The starting design is a 90-residue, three-helix minibinder modelled against myosin light polypeptide 6.

Target sequence: MCDFSEEQTAEFKEAFQLFDRTGDGKILYSQCGDVMRALGQNPTNAEVMKVLGNPKSDEMNLKTLKFEQFLPMMQTIAKNKDQGCFEDYVEGLRVFDKEGNGTVMGAEIRHVLVTLGEKMTEEEVEQLVAGHEDSNGCINYEELVRMVLSG

Starting binder sequence: SEVIRRVLREGLREEGVPEEDVEEVVDYYAERFERYLARDEGLSDEEIERRIRKAFLYFPRFLYKEMEERYYRRLLRELRREKRGGRPRR

Predicted structure:
């Protein structure tokens, strides 16, 4: 079945039940990724779609799943983890360090954050980057990554 | 290069970038990856693809980790409050 501890499984069930707004023991397919992320997993949208069986977009708000179906999907996501570490995130941001000086323009970070992954609001992006831009609009990306990973 | 653009296009579509925006976003990232990878001669198409896909996986996760600590924890707290506090007859 899965390799989660009993304590972990109970935590997952509590979170699953909180997303079950109707109380019928099920969540929508469109909620699956949100529950996984609330439980500390970082699947991409493509990974979520794959474990759901690549449903059509109109099925996402119609089809539901029970906790017993959700748990193996969680296991698949957790086992397929290619978790980033400090060096991986820094290396990814180094792609944007045109001058090789340890900084990137805040505009580059904003573009990445609104282009990839789940949408962030402008306010959320600004809260993330504004405290790290110097007077020239540059960000020390090693410090930014360190803050995100510690926080 | 065609390998970089192909891999980027596939990755962006997998991440749900609107089709009308895909080519503009591909142009944006391809230029950056071409510059970044130009210093490593002899990279195979497979190594180029591996590096690009690794970067795409980690950039979205940068966002998700921030959201886990700010928004999903708040979301769970709000859901717990709604389940208990809003319905005293339950």
């Amino acid at each position: 079945m899965c390799d989660f501890s009993e304590e972990q499984t109970a935590e997952f069930k509590e979170a699953f039940q909180l997303f079950d707004r109707t109380g019928d023991g099920k969540i929508l397919y469109s909620q699956c990724g949100d529950v996984m992320r609330a439980l500390g997993q970082n699947p991409t949208n493509a990974e979520v779609m794959k474990v759901l069986g690549n449903p059509k977009s109109d099925e996402m708000n119609l089809k539901t799943l029970k906790f017993e179906q959700f748990l193996p999907m969680m296991q698949t996501i957790a086992k397929n983890k290619d978790q980033g570490c400090f060096e991986d995130y820094v290396e990814g941001l180094r792609v944007f360090d045109k001058e090789g000086n340890g900084t990137v323009m805040g505009a580059e970070i904003r573009h990445v954050l609104v282009t990839l992954g789940e949408k962030m609001t402008e306010e959320e992006v600004e809260q993330l980057v504004a405290g790290h831009e110097d007077s020239n609009g540059c960000i020390n990306y090693e410090e930014l990554v360190r803050m995100v990973l510690s926080g | 290069s065609e390998v970089i653009r192909r891999v980027l296009r596939e990755g962006l579509r997998e991440e749900g970038v609107p089709e009308e925006d895909v080519e503009e976003v591909v142009d944006y990232y391809a230029e950056r990856f071409e510059r970044y990878l130009a210093r490593d001669e002899g990279l195979s198409d497979e190594e180029i693809e591996r590096r690009i896909r690794k970067a795409f996986l980690y950039f979205p996760r940068f966002l998700y980790k921030e959201m886990e600590e700010r928004y999903y924890r708040r979301l769970l707290r709000e859901l717990r409050r709604e389940k208990r506090g809003g319905r005293p007859r339950r």

The binder's long third helix supplies most of the interface. Its Tyr58, Phe59 and Phe62 settle among target residues including Tyr89, Leu93 and Phe96, while its far end reaches the target's Leu18 and Phe19. Helix 2 lies against target Val95, Phe96 and Glu108. All structures and outcomes here are computed predictions, not experimental measurements.

## Candidate 1: R32V and F62K

Together, R32V in helix 2 and F62K in helix 3 are expected to hurt. Originally, binder Arg32 pairs with target Glu108 and rests on Phe96, while binder Phe62 nestles among target Tyr89, Leu144, Val145 and Val148. The variant cannot be placed reliably, so its contacts are unknown. Burying a charge and removing a salt bridge are both plausible costs. The starting design remains the current lead.

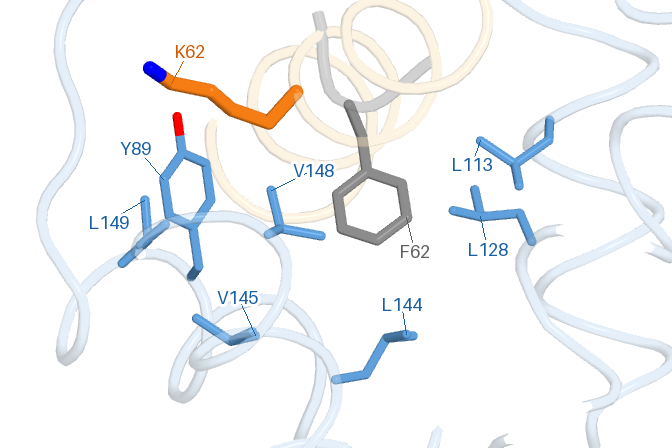
F62K near target Tyr89, Leu144, Val145 and Val148, with the old side chain gray, the new one orange and target residues blue. Only one of the repeated predictions is pictured each time, with dashes for its possible hydrogen bonds; the text goes by what most predictions agree on, which may be fewer bonds.

## Candidate 2: E66L

With E66L in helix 3, the modelled interaction gets much stronger. The glutamate only grazes target Val148, whereas leucine lies against both Val148 and Leu128, a nonpolar patch that probably suits it better than a carboxylate. Binder Glu15 also gains hydrogen bonds to target Asn45. The edit is carried forward.

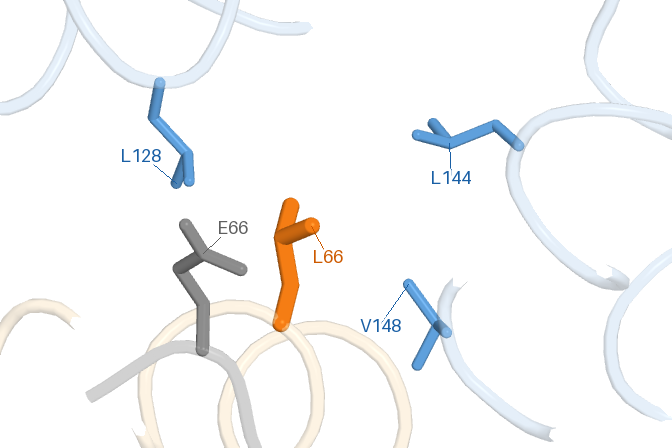
E66L beside target Leu128, Leu144 and Val148.

## Candidate 3: Y28R and R70A

Combining Y28R in helix 2 with R70A in helix 3 ranks far worse than the current lead. Binder Tyr28 hydrogen-bonds to target Glu108 and leans on His111; its replacement finds no lasting partner. Binder Arg70 lies along target Leu128, which alanine hardly reaches. Either loss could matter, and neither edit is kept.

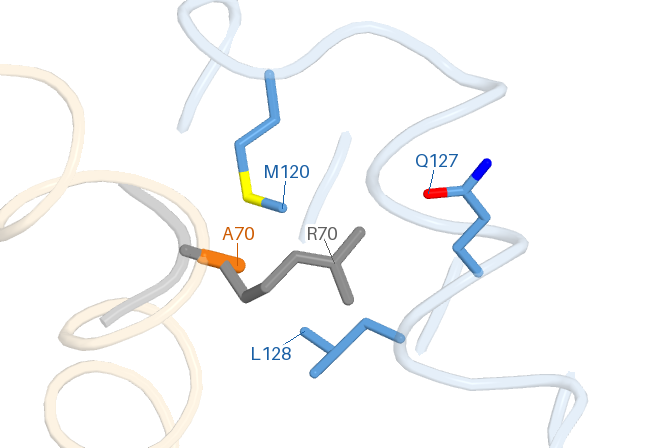
R70A with target Met120, Gln127 and Leu128.

## Candidate 4: K83R

K83R, late in helix 3, leaves the ranking about the same. Both side chains rest on target Leu18, presumably because each offers a long hydrocarbon stem beneath its positive charge. Lysine stays.

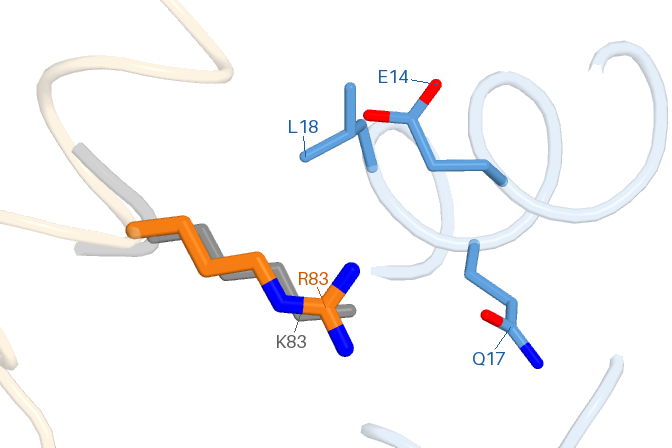
K83R near target Glu14, Gln17 and Leu18.

## Candidate 5: D40Y and K65R

The candidate carrying D40Y, in the loop after helix 2, and K65R, in helix 3, is expected to be a stronger binder. Binder Asp40 has no consistent partner, but the longer tyrosine hydrogen-bonds to target Glu91. Binder Arg65 stays against target Asn42 and Tyr89, without lysine's hydrogen bond to Asn42. The new loop contact is a possible explanation, but neither edit is tried alone. Both join the current lead.

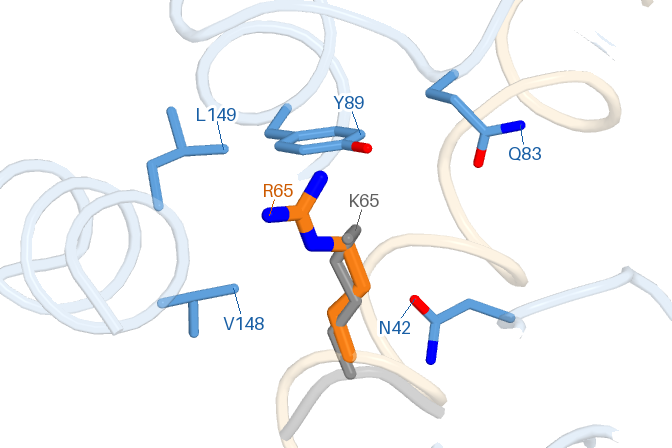
K65R among target Asn42, Gln83, Tyr89, Val148 and Leu149.

## Candidate 6: Y58R

Y58R in helix 3 makes the modelled interaction much weaker. Tyrosine hydrogen-bonds to target Asp82 and covers the Asp82 to Gly84 loop, along with Asp88 and Tyr89. Arginine forms salt bridges with both aspartates but covers less of the loop. The ring's fit appears to be worth more than charge pairing here, so tyrosine is retained.

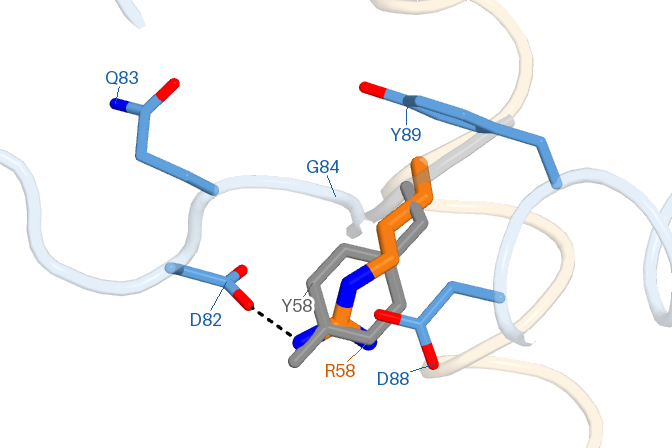
Y58R against target Asp82, Gln83, Gly84, Asp88 and Tyr89.

## Candidate 7: R39W

R39W, at the end of helix 2, is expected to hurt considerably. Arginine hydrogen-bonds to the backbone of target Asp97; tryptophan instead lies on target Glu91 and Arg94. Elsewhere, binder Leu63 loses touch with target Leu116. The missing bond, or a shift to accommodate the bulky ring, may be responsible. The edit is dropped.

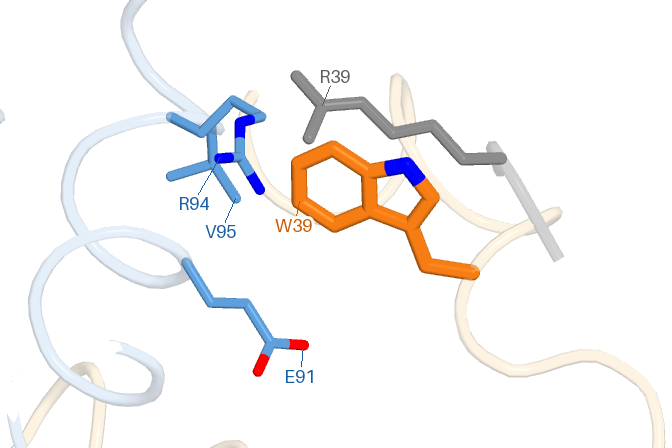
R39W near target Glu91, Arg94 and Val95, with the old binder laid onto the new pose.

## Candidate 8: A55F

A55F in helix 3 ranks better. Alanine makes no sustained contact, while phenylalanine reaches target Gly92, Val95, Phe96 and Leu116. The ring probably fills hydrophobic space that a methyl group leaves empty. Binder Leu12 also comes to touch target Leu116. This candidate becomes the current lead.

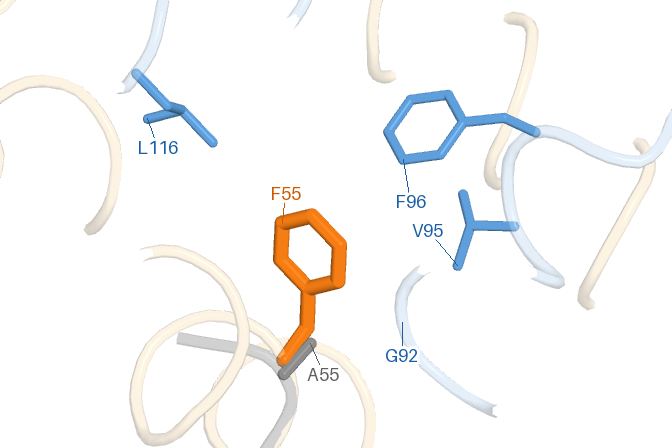
A55F among target Gly92, Val95, Phe96 and Leu116.

## Candidate 9: Y28R

On its own, Y28R is expected to make little difference. This time arginine forms a salt bridge with target Glu108 and hydrogen-bonds to His111, apparently standing in for tyrosine with the same partners. That casts suspicion on R70A in candidate 3, although the lead has since changed and arginine sits differently. The binder keeps Tyr28.

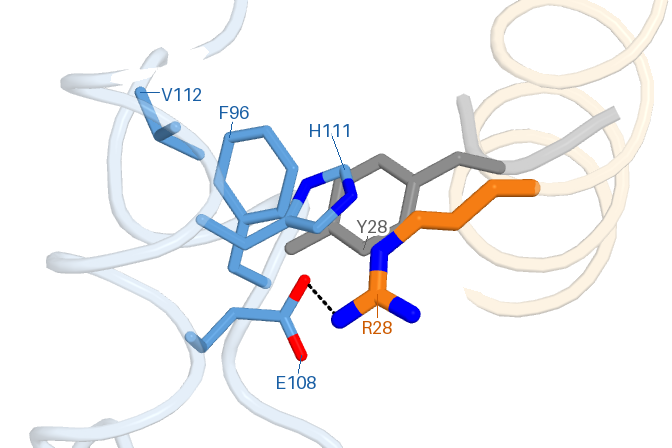
Y28R beside target Phe96, Glu108, His111 and Val112.

## Candidate 10: R32F

After R32F in helix 2, the modelled interaction is about as strong as before. Phenylalanine gives up the salt bridge to target Glu108 but still touches that residue and Phe96, and adds Val95 and Lys98. Broader packing may offset the lost charge pair. The edit is not adopted.

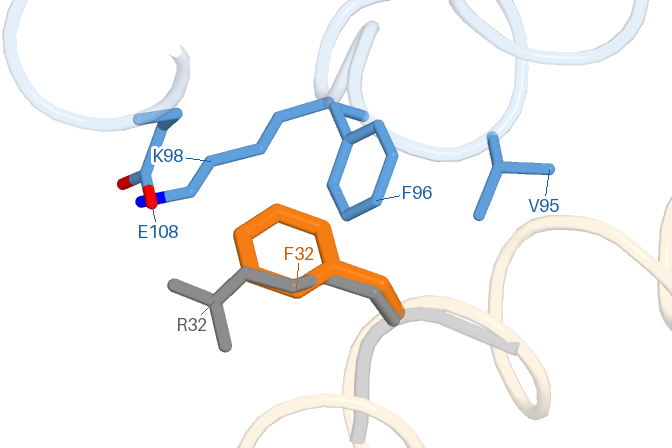
R32F with target Val95, Phe96, Lys98 and Glu108.

## Candidate 11: E68N

E68N in helix 3 ranks roughly level with the current lead. Asparagine preserves the hydrogen bond to target Asn42 and trades contact with Gly40 for a bond to the backbone of Arg37. The negative charge therefore seems dispensable, though glutamate stays.

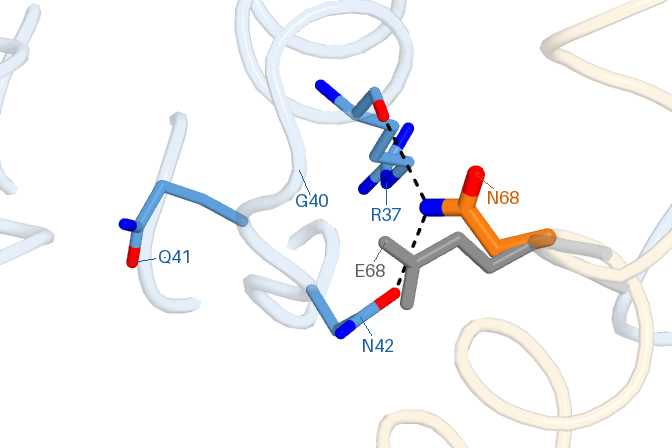
E68N near target Arg37, Gly40, Gln41 and Asn42.

## Candidate 12: Y29M

Y29M in helix 2 is expected neither to help nor to hurt. Methionine retains contact with target Phe96, but loses tyrosine's contact with Leu116 and hydrogen bond to Thr115. Nonpolar cover for Phe96 may be enough at this position. The current lead is unchanged.

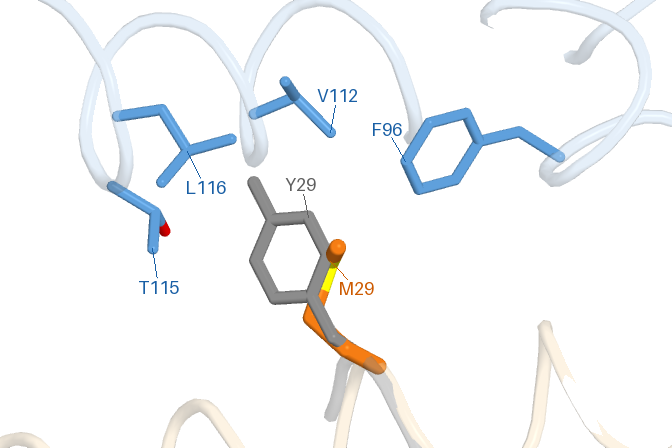
Y29M beside target Phe96, Val112, Thr115 and Leu116.

## Candidate 13: E15R

With E15R in helix 1, the design is expected to be a much weaker binder. Glutamate tucks against target Thr44 and Asn45 and hydrogen-bonds to the backbone of Asn45 and Ala46. These lie at the start of a target helix, where free amide groups typically welcome a carboxylate. Arginine turns instead to the backbone of target Leu116 and pairs with Glu118, which seemingly cannot replace that helix cap. Glutamate is retained.

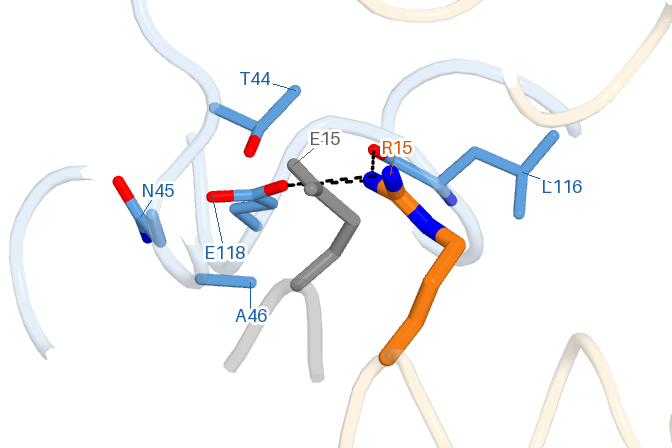
E15R with target Thr44, Asn45, Ala46, Leu116 and Glu118.

## Candidate 14: Y28M

Y28M in helix 2 hardly moves the ranking. Methionine stays against target His111 without tyrosine's hydrogen bond to Glu108. Alongside candidate 9, this suggests that several long side chains can serve, provided they reach His111. The edit is set aside.

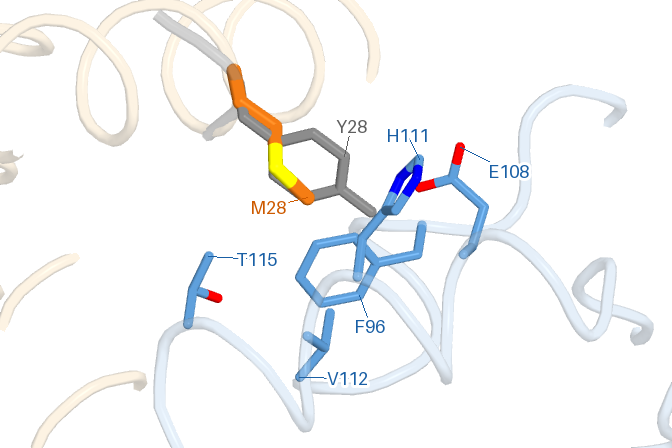
Y28M near target Phe96, Glu108, His111, Val112 and Thr115.

## Candidate 15: E69L

E69L in helix 3 leaves the modelled interaction essentially unchanged. Glutamate only brushes target Gly151, while leucine rests on it and on Val148. Meanwhile, binder Glu15 loses some packing against target Thr44 and Asn45. The changes may cancel, but the contacts give no clear explanation. The edit is not kept.

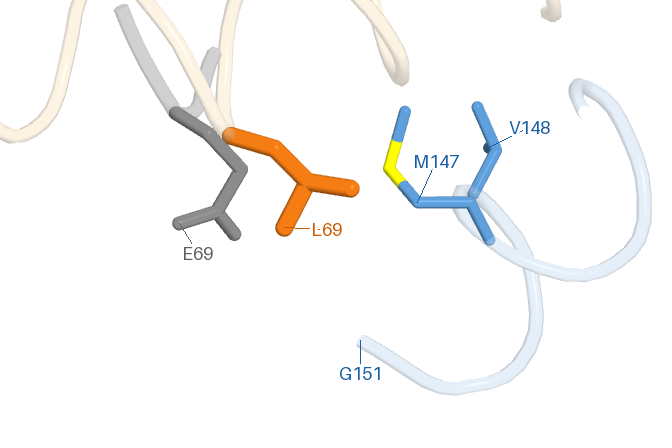
E69L beside target Met147, Val148 and Gly151.

## What this target wants from a binder

The best design overall is candidate 8, which carries D40Y, A55F, K65R and E66L. It ranks far better than the start, and its interface is predicted with confidence.

Final binder sequence: SEVIRRVLREGLREEGVPEEDVEEVVDYYAERFERYLARYEGLSDEEIERRIRKFFLYFPRFLYRLMEERYYRRLLRELRREKRGGRPRR

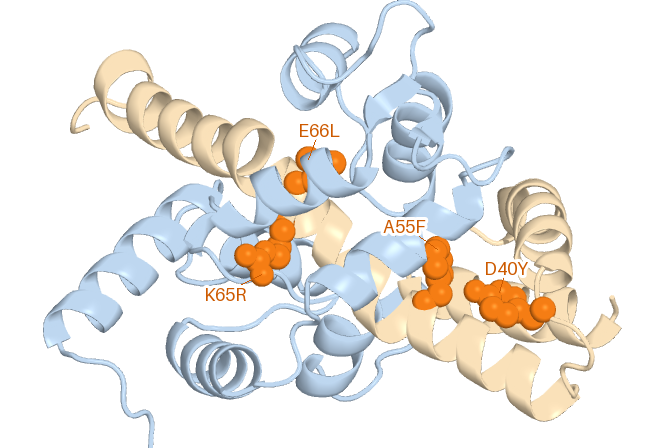
The final complex, with the target pale blue, the binder pale orange and side chains that differ from the start as orange spheres.

The predictions favor a continuous hydrophobic face on binder helix 3. Phenylalanine suits position 55, against target Val95 and Phe96, and leucine suits position 66, against target Leu128 and Val148. Between them, binder Phe59, Phe62 and Leu63 form the modelled core, although none is varied alone.

Around that core, they favor specific polar anchors on the binder: Glu15 for the target backbone at Asn45 and Ala46, Arg39 for the backbone of target Asp97, and Tyr58 for the target's Asp82 loop. Binder Tyr40 and Arg65 are supported only as a pair, and keeping a long side chain at position 70 is prudent. Binder positions 28, 29, 32, 68, 69 and 83 tolerate the single replacements tried, without clear gain.

The predictions argue against arginine at binder positions 15 and 58, even where it creates salt bridges, and against tryptophan at 39. More tentatively, they discourage placing a charge at 62. New contacts look most useful where a nonpolar side chain reaches an underused hydrophobic patch while the existing anchors stay in place.